# Walking through an antibody interface on a DUF503 protein

The surface this antibody covers spans two helices, the neighbouring strands and a pair of loops, mixing exposed isoleucines and prolines with charged side chains. It belongs to a DUF503 domain-containing protein from a Deltaproteobacteria bacterium, and the binder is an Fv.

Target sequence: MFVGLVKMSVYIPEGHSLKEKRRILNIIKDRVRNKMNIVVAEVGEQDLWQRAELGFAVVSNDSSFVDSIVTKTTEMIEGIIPGHIIDRKYEIISF

Starting design: VH: EVQLQESGPGLVQPSQSLSITCTVSGFSLTKYYVHWVRQSPGKGLEWLGVIATYGGKSYNAAFISRLSISKDNSKSQVFFKMNSLQTNDTAIYFCVRNLYGENYSDYWGQGTLVTVSA VL: DVLMTQTPLSLPVSLGDQASISCRSSQTLELDILFIYLEWYLQKPGQSPKLLIYKASNRFSGVPDRFSGSGSGTDFTLKISRVEAADLGVYYCFQGHEYSFTFGGGTKLEIK

Co-folded model of the target and the binder:
């Protein structure tokens, strides 16, 4: 069993309140859930207006499929917030 | 001092591959997305692809079957490879930095002319 | 693909005139949740393009306030309130909606 762990750091200069950031993150979470059936969670920087850390995981018996889903999910997030991803940390764990 | 410089072959024969290296200085490839753009007489500016800070890539659909972009952050280099060149691929090729989050392309390379001729 | 149509192709002016350049997209750019990913560039002969406007209306650092960008939906405009000799060249619009990028065909601003 393979588990792909992804953590993304995003920069949102358009955020002028926690409410505005929350609205943007909810759109990302909802669209990724609806299209990819993946739960995205905010995992850090919760108190910052213009920064967020987003996390998700992918489970499969095929590591190539994990790579494909991580790639497609990242591309979907870029489609929602073009050019806003600062960093992505990605690790596949064999369980 | 911010600088991007493209280094390419100048002349390429039809059906061959093009390789261009963009060498950057004065900034980190971990902070900027890098776009590739070309300019030809008659077509103007044409977007080709982008490599993100984290290494993710996106390509113009018309080029996706023959285009590959990669980078080496430690060498401050971005690599552009395009296969199966034709005479209509003759253009000036640019690398362009784009700041994450702010989404503006403030520095362009000078460009490198690539001529595809038999 | 989002097609970007610029009009006019050529805009002859006298120095001191107001100039207006139009860019139209084949689909709305307002589906972005954060900003309108629309930029304006000026390219002078023998130079690389230089950024003027980003996010439809934000002037880039060092760009004179006689340049202004506006628009929404499918219709975008760059205005120059008083054209100077340094403003002559080819203007391009550029969009990045949904991480898919397209330039307009260009508008040459030139002296009558």
């Amino acid at each position: 069993m393979f588990v792909g762990l992804v953590k993304m750091s995003v920069y949102i200069p358009e955020g002028h309140s926690l409410k505005e950031k929350r609205r943007i993150l909810n759109i990302i979470k909802d669209r990724v859930r609806n299209k990819m059936n993946i739960v995205v969670a905010e995992v850090g920087e919760q108190d910052l207006w213009q920064r967020a850390e987003l996390g998700f995981a992918v489970v499969s018996n095929d590591s190539s499929f994990v790579d494909s889903i991580v790639t497609k999910t990242t591309e979907m997030i870029e489609g929602i917030i073009p050019g806003h991803i600062i960093d992505r940390k990605y690790e596949i764990i064999s369980f | 001092e911010v600088q991007l410089q493209e280094s390419g072959p100048g002349l390429v024969q039809p059906s061959q591959s093009l390789s261009i290296t963009c060498t950057v200085s004065g900034f980190s490839l971990t902070k900027y997305y890098v776009h590739w753009v070309r300019q030809s007489p008659g077509k103007g500016l044409e977007w080709l692809g982008v490599i993100a800070t984290y290494g993710g890539k996106s390509y113009n659909a018309a080029f996706i079957s023959r285009l590959s972009i990669s980078k080496d952050n430690s060498k401050s280099q971005v690599f552009f490879k395009m296969n199966s060149l034709q005479t209509n691929d003759t253009a000036i090729y640019f690398c362009v930095r784009n700041l994450y989050g702010e989404n503006y392309s403030d520095y362009w390379g000078q460009g490198t002319l690539v001529t595809v001729s038999a | 693909d989002v097609l970007m149509t610029q009009t006019p192709l050529s805009l002859p002016v006298s120095l001191g005139d107001q100039a207006s350049i139009s860019c139209r997209s084949s689909q709305t750019l307002e589906l972005d949740i954060l900003f309108i990913y629309l930029e304006w560039y000026l390219q002078k002969p023998g130079q690389s393009p230089k950024l003027l406007i980003y996010k439809a209306s934000n002037r880039f650092s060092g760009v004179p306030d006689r340049f202004s960008g506006s628009g929404s939906g499918t219709d975008f405009t760059l205005k120059i309130s008083r054209v100077e000799a340094a403003d002559l060249g080819v203007y391009y619009c550029f969009q990045g909606h949904e991480y898919s990028f397209t330039f307009g065909g260009g508008t040459k601003l030139e002296i009558k």

Nothing here is measured experimentally; all structures and binding outcomes are computational predictions. Heavy and light chain residues carry the prefixes H: and L:, target residues carry none, and numbering runs sequentially along each chain.

At the outset, the heavy chain lies against E78, the stretch from G83 to R88, and Y11 and P13. The light chain covers E14, I24, I27 and much of the segment from E78 to H84. Each round is compared with the parent, the best design so far.

## Round 1: H:T53I + L:F35T

The complex bearing H:T53I + L:F35T is likely much looser than the parent's. In CDR-H2, H:T53 hydrogen-bonds to the backbone of I85 and I86, which an isoleucine side chain cannot do. In CDR-L1, L:F35 rests on H84. The variant has no reliable pose, so its contacts are unknown.

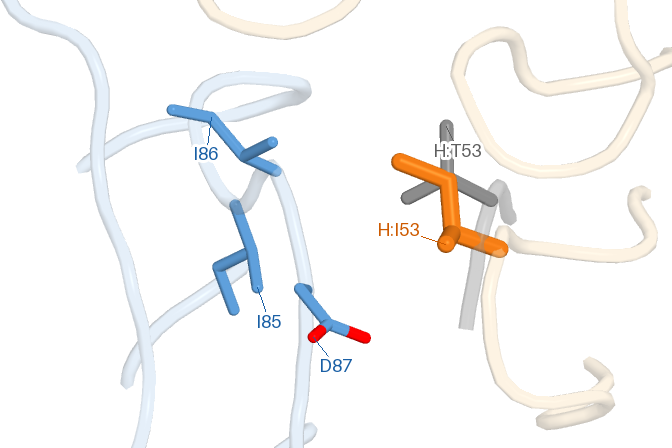
H:T53I overlaid on the parent's pose near I85, I86 and D87, with the old side chain gray, the new one orange and target residues blue. Only one of the repeated predictions is pictured each time, with dashes for its possible hydrogen bonds; the description keeps to bonds found in a majority of the models.

## Round 2: H:Y54L + L:F35Y

Under H:Y54L + L:F35Y, predicted binding is far worse. H:Y54 lies across T74, I85, D87 and R88 and hydrogen-bonds to E78. Leucine lacks both its ring and its hydroxyl, a plausible cost, but the placement is again uncertain and L:F35Y may contribute.

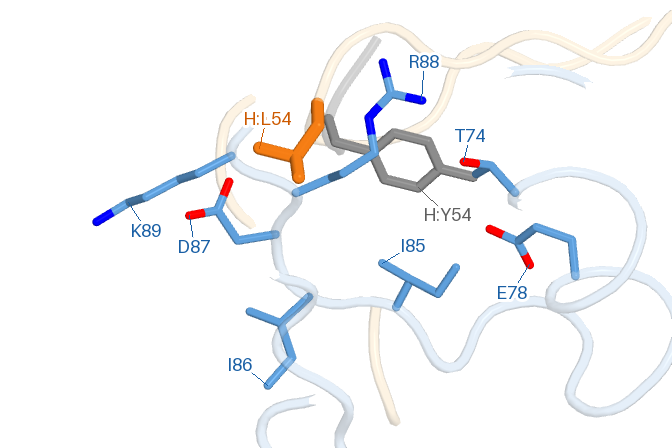
H:Y54L overlaid on the parent's pose near T74, E78, I85 and R88.

## Round 3: H:Y100L + L:L34R

In the H:Y100L + L:L34R variant, the modelled hold on the target is much weaker. In CDR-H3, leucine keeps the tyrosine's contact with I86 but misses Y11. L:R34 leaves the leucine's partly hydrophobic site among E14, I24, I81 and H84. It forms a salt bridge with E20 but also meets the positive R23, which may offset that gain.

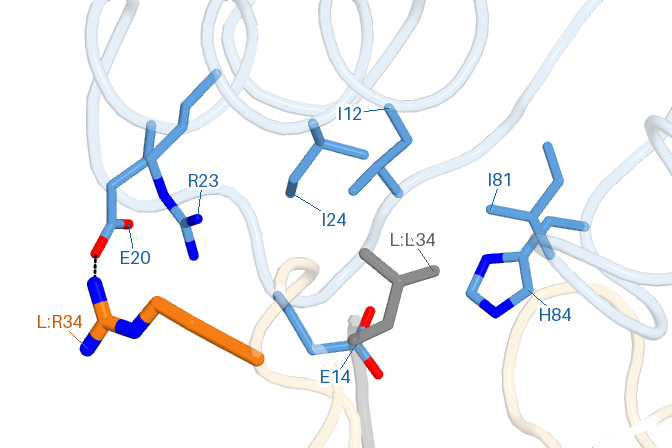
L:L34R with E14, E20, R23, I24, I81 and H84.

## Round 4: H:G101A + L:L34G

With H:G101A + L:L34G, the complex is likely far looser. H:G101 makes a backbone-to-backbone hydrogen bond with G83, whereas alanine only grazes Y11, G83 and H84. L:G34, having no side chain, loses the leucine's packing. Either loss could matter.

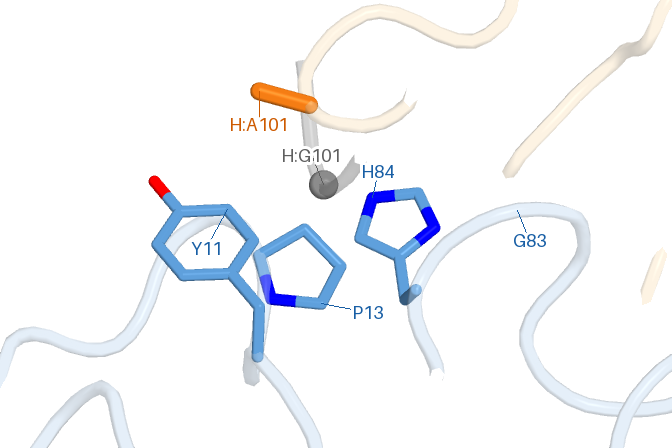
H:G101A with Y11, P13, G83 and H84.

## Round 5: L:F35I

Under L:F35I, binding is predicted to improve. The phenylalanine leans on H84, while isoleucine settles against E14. Elsewhere, L:L34 gains contact with R23 and H:N103 with P82, although H:Y100 leaves Y11 and H:T53 loses its bond to I85. A compact hydrophobic side chain may let the loops seat better. This variant becomes the parent.

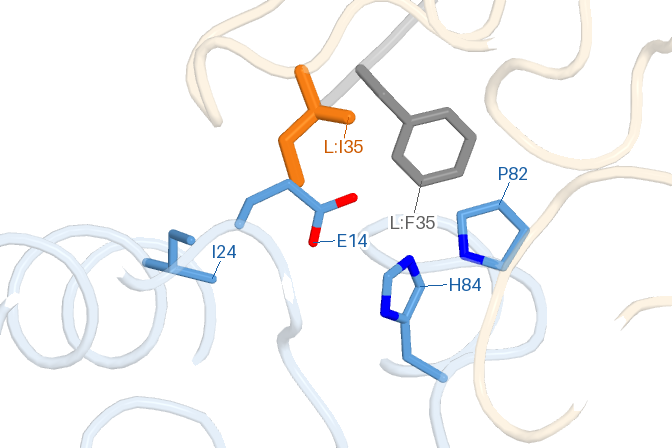
L:F35I with E14, I24, P82 and H84.

## Round 6: L:L34I + L:Y99N

The L:L34I + L:Y99N variant is expected to hold the target much more weakly. L:I34 adds E20 and I24 to the leucine's contact with R23. In CDR-L3, L:Y99 covers E78 and P82 and hydrogen-bonds to E78 and the G83 backbone. Asparagine bonds instead to the backbone of E75 and G79, perhaps a poor exchange for the ring's packing.

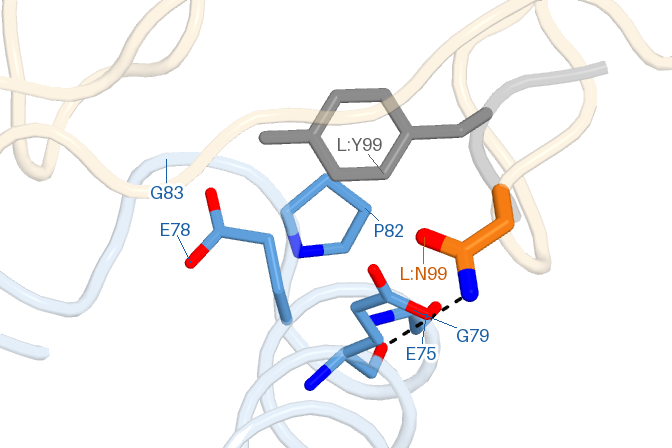
L:Y99N with E75, E78, G79, P82 and G83.

## Round 7: H:E102N

The complex bearing H:E102N is likely much looser than the parent's. H:E102 rests on P13, close to the like charge of E14, so a neutral replacement might seem helpful. Yet the variant finds no dependable pose, and the parent's contacts do not explain why.

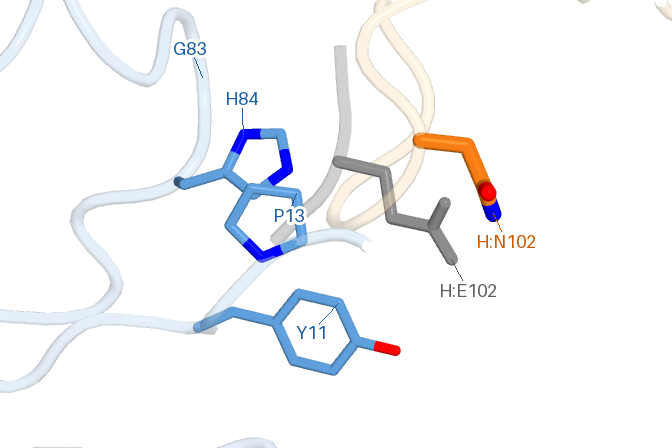
H:E102N with Y11, P13, G83 and H84.

## Round 8: H:G101D + L:G96P

Under H:G101D + L:G96P, computed binding is far worse. In this parent, the H:G101 backbone hydrogen-bonds to H84, and L:G96 just brushes P82. Aspartate adds bulk and charge, and proline restricts the backbone. Either could distort its loop, though no trustworthy pose is available to check.

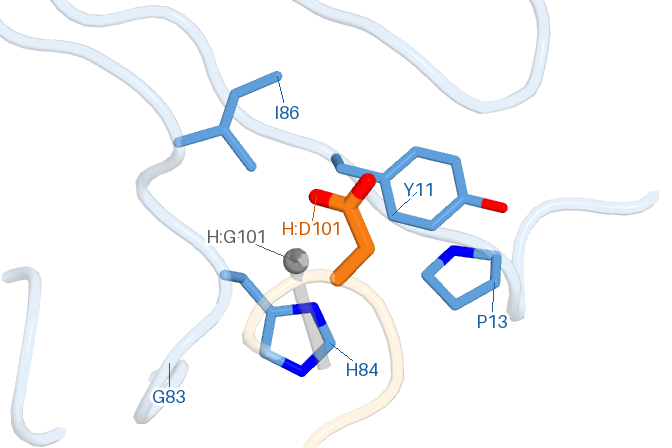
H:G101D overlaid on the parent's pose near Y11, G83 and H84.

## Round 9: H:T53S + H:G101A

In the H:T53S + H:G101A variant, the predicted hold is much weaker. Serine hydrogen-bonds to the backbone of I85 and I86, which threonine now only skims. Alanine trades the glycine's bond to H84 for packing on Y11, while H:E102 leaves P13. All the replacements of H:G101 so far accompany large losses, suggesting that the loop needs glycine, though none is tested alone.

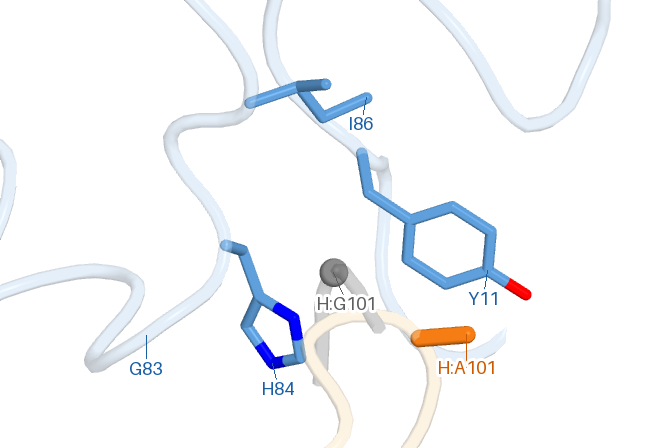
H:G101A with Y11, G83, H84 and I86.

## Round 10: H:T53N + L:F101H

With H:T53N + L:F101H, the complex is likely far looser. Asparagine improves on threonine's glancing contact, packing against I86 and bonding to its backbone. Histidine, however, loses the light touch of L:F101 on P82, and L:Y99 comes away from E78 and P82. That disruption of CDR-L3 may outweigh the gain.

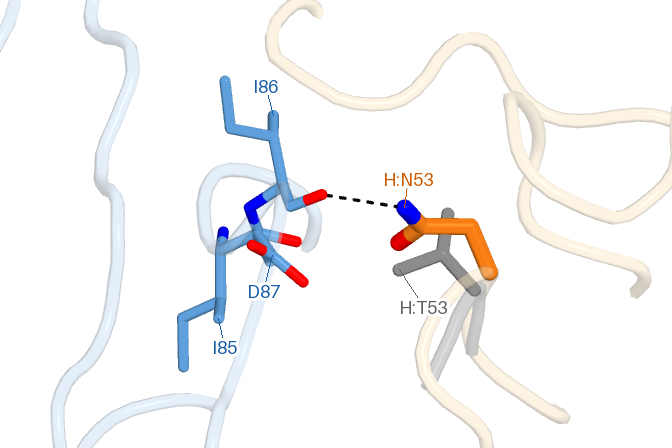
H:T53N with I85, I86 and D87.

## Round 11: H:N98R

Under H:N98R, predicted binding is much worse. Neither side chain makes lasting contact with the target, yet H:E102 loses its packing on P13, H:N103 on P82 and L:D32 on I27. The long, charged arginine probably acts indirectly, by reshaping CDR-H3.

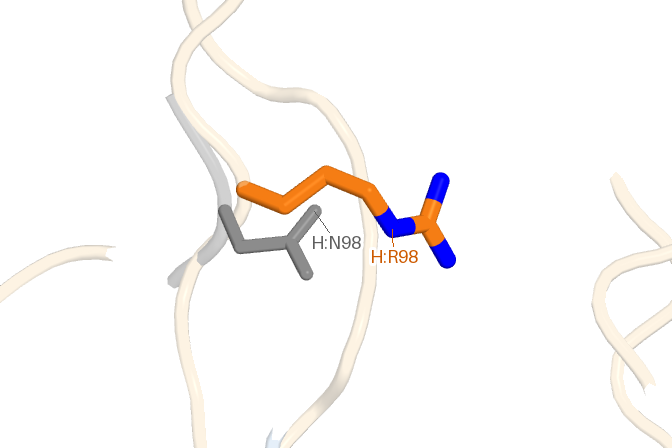
H:N98R, with no target residue close enough to draw.

## Round 12: H:T53S + H:L99K

In the H:T53S + H:L99K variant, the modelled hold is stronger. Serine, like threonine, only skims I85 and I86, and neither leucine nor lysine at H:99 steadily touches the target. The contacts offer no explanation, and neither substitution can be credited alone. Both are carried into the new parent.

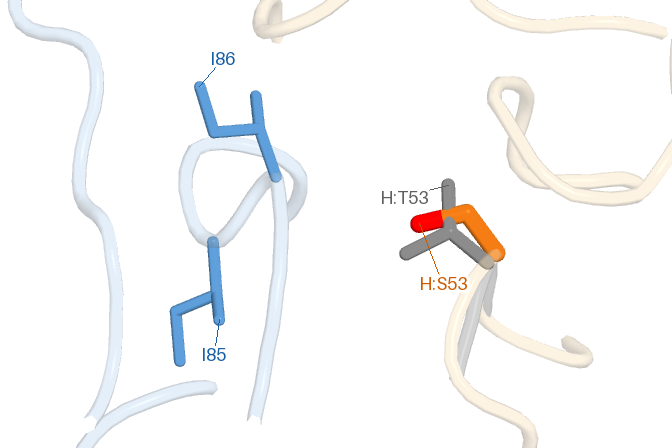
H:T53S with I85 and I86.

## Round 13: H:Y100P

The complex bearing H:Y100P is likely looser than the parent's. Proline keeps the tyrosine's contact with I86, but H:Y33 loses its packing on I85 and H:N103 on P82. New backbone hydrogen bonds to P82 and G83 apparently do not compensate, so touching I86 seems insufficient at this position.

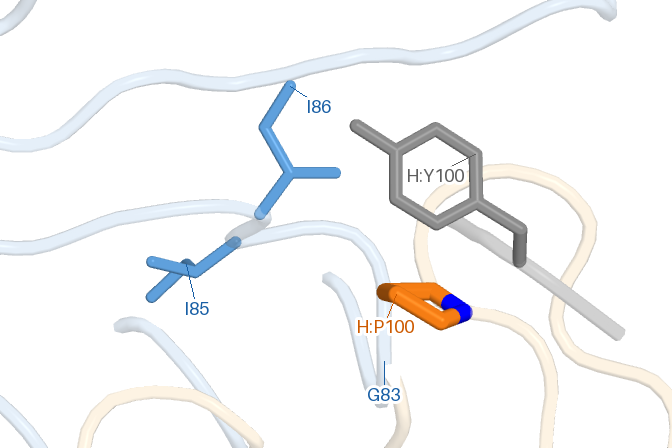
H:Y100P with G83, I85 and I86.

## Round 14: H:E102L + L:G96A

Under H:E102L + L:G96A, binding is expected to be far worse. Leucine stays on P13 and removes the like charge beside E14, while alanine, like glycine, grazes P82. L:Y99, though, loses its contacts with P82 and the G83 backbone. As in round 7, removing the acid brings no apparent benefit.

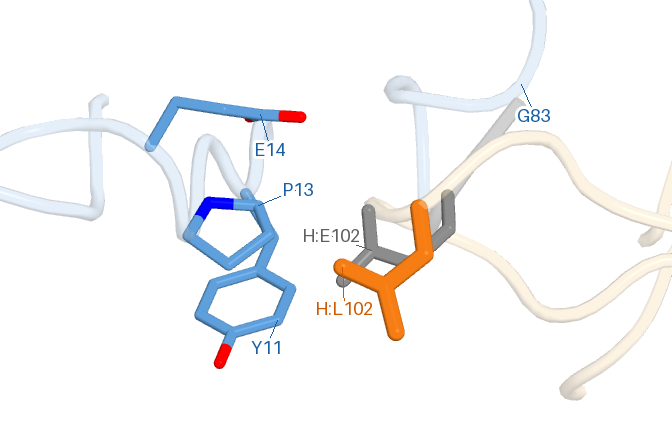
H:E102L with Y11, P13, E14 and G83.

## Round 15: H:Y100P + H:E102L

The H:Y100P + H:E102L variant has a much weaker predicted hold. The new residues keep the old contacts with I86 and P13, but H:Y33 slips off I85 and L:Y99 loses its bond to G83. The drop exceeds that of H:Y100P alone, suggesting that the glutamate contributes something leucine cannot.

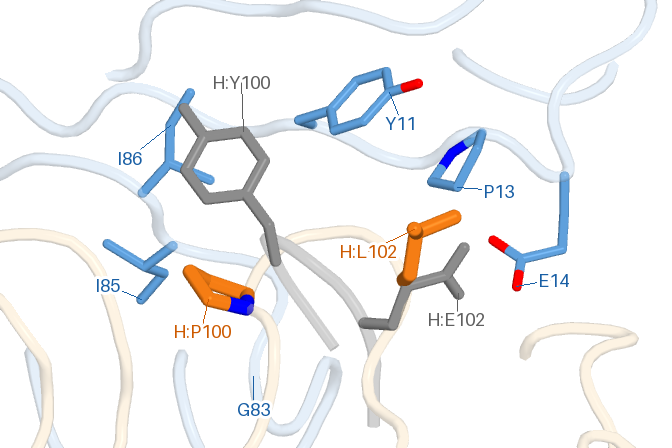
H:Y100P + H:E102L with Y11, P13, E14, G83, I85 and I86.

## Round 16: H:Y33N + L:I35K

With H:Y33N + L:I35K, the complex is likely much looser. In CDR-H1, H:Y33 packs against E78, G83 and I85 and hydrogen-bonds to E78 and the I85 backbone; the shorter asparagine scarcely reaches G83. Lysine gives up the isoleucine's contact with E14 and forms no salt bridge there. Both losses plausibly count.

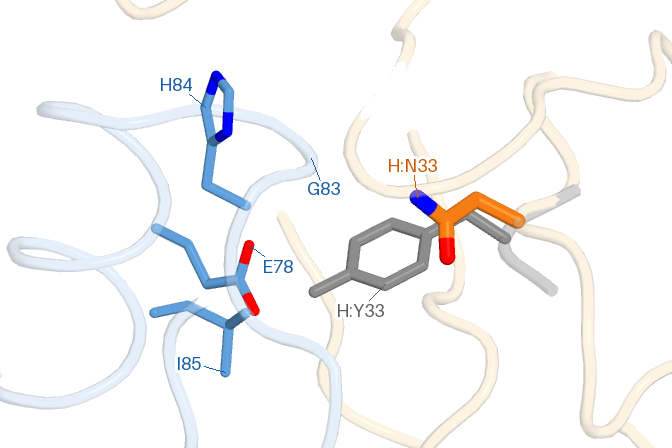
H:Y33N with E78, G83, H84 and I85.

## Round 17: H:K57T + H:Y100P

Under H:K57T + H:Y100P, predicted binding is worse. At H:57 in CDR-H2, both lysine and threonine only brush E75. Proline again sits on I86 while H:Y33 loses its packing on I85. The result resembles H:Y100P alone, so threonine offers no evident rescue.

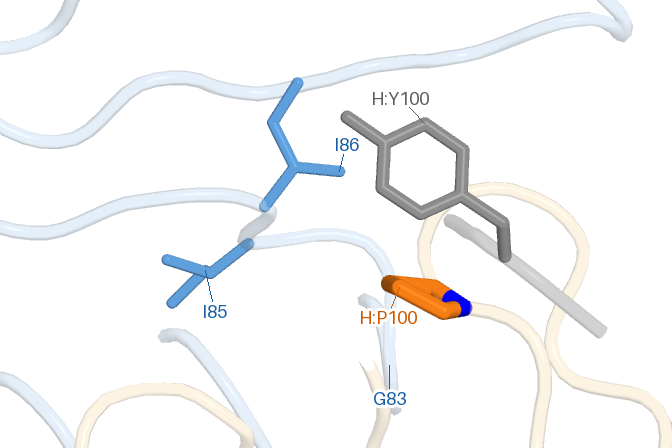
H:Y100P with G83, I85 and I86.

## The resulting design

The best design is the round 12 variant, which carries H:T53S + H:L99K + L:F35I. It has a confidently modelled interface and is predicted to bind far better than the start.

Final design: VH: EVQLQESGPGLVQPSQSLSITCTVSGFSLTKYYVHWVRQSPGKGLEWLGVIASYGGKSYNAAFISRLSISKDNSKSQVFFKMNSLQTNDTAIYFCVRNKYGENYSDYWGQGTLVTVSA VL: DVLMTQTPLSLPVSLGDQASISCRSSQTLELDILIIYLEWYLQKPGQSPKLLIYKASNRFSGVPDRFSGSGSGTDFTLKISRVEAADLGVYYCFQGHEYSFTFGGGTKLEIK

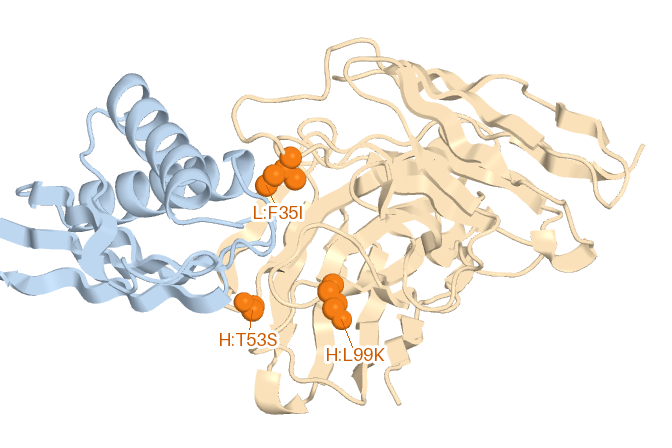
The whole final complex, with the target pale blue, the binder pale orange and side chains that differ from the start as orange spheres.

## What this target wants from a binder

The predictions favor tyrosines around the segment from E78 to I86. H:Y33, H:Y54 and L:Y99 each combine ring packing with a hydrogen bond to E78, and smaller replacements fare poorly, although only in paired substitutions. H:Y100 on I86 is preferred to proline.

CDR-H3 also appears to want glycine at H:101 beside H84, glutamate at H:102 on P13 despite nearby E14, and asparagine rather than arginine at H:98. Serine at H:53 and lysine at H:99 are favored as a pair.

On the light chain, the models favor hydrophobic residues in CDR-L1: isoleucine at L:35 against E14, with leucine kept at L:34 against R23. Salt bridges from L:K55 to E14, and from L:D32 and L:E98 to R31, frame the site but are untested.

The changes to avoid, on these predictions, are shrinking the tyrosines, replacing the glycines at H:101 and L:96, and removing the acid at H:102. Extra hydrogen bonds or salt bridges seem a poor trade when they come at the cost of existing packing.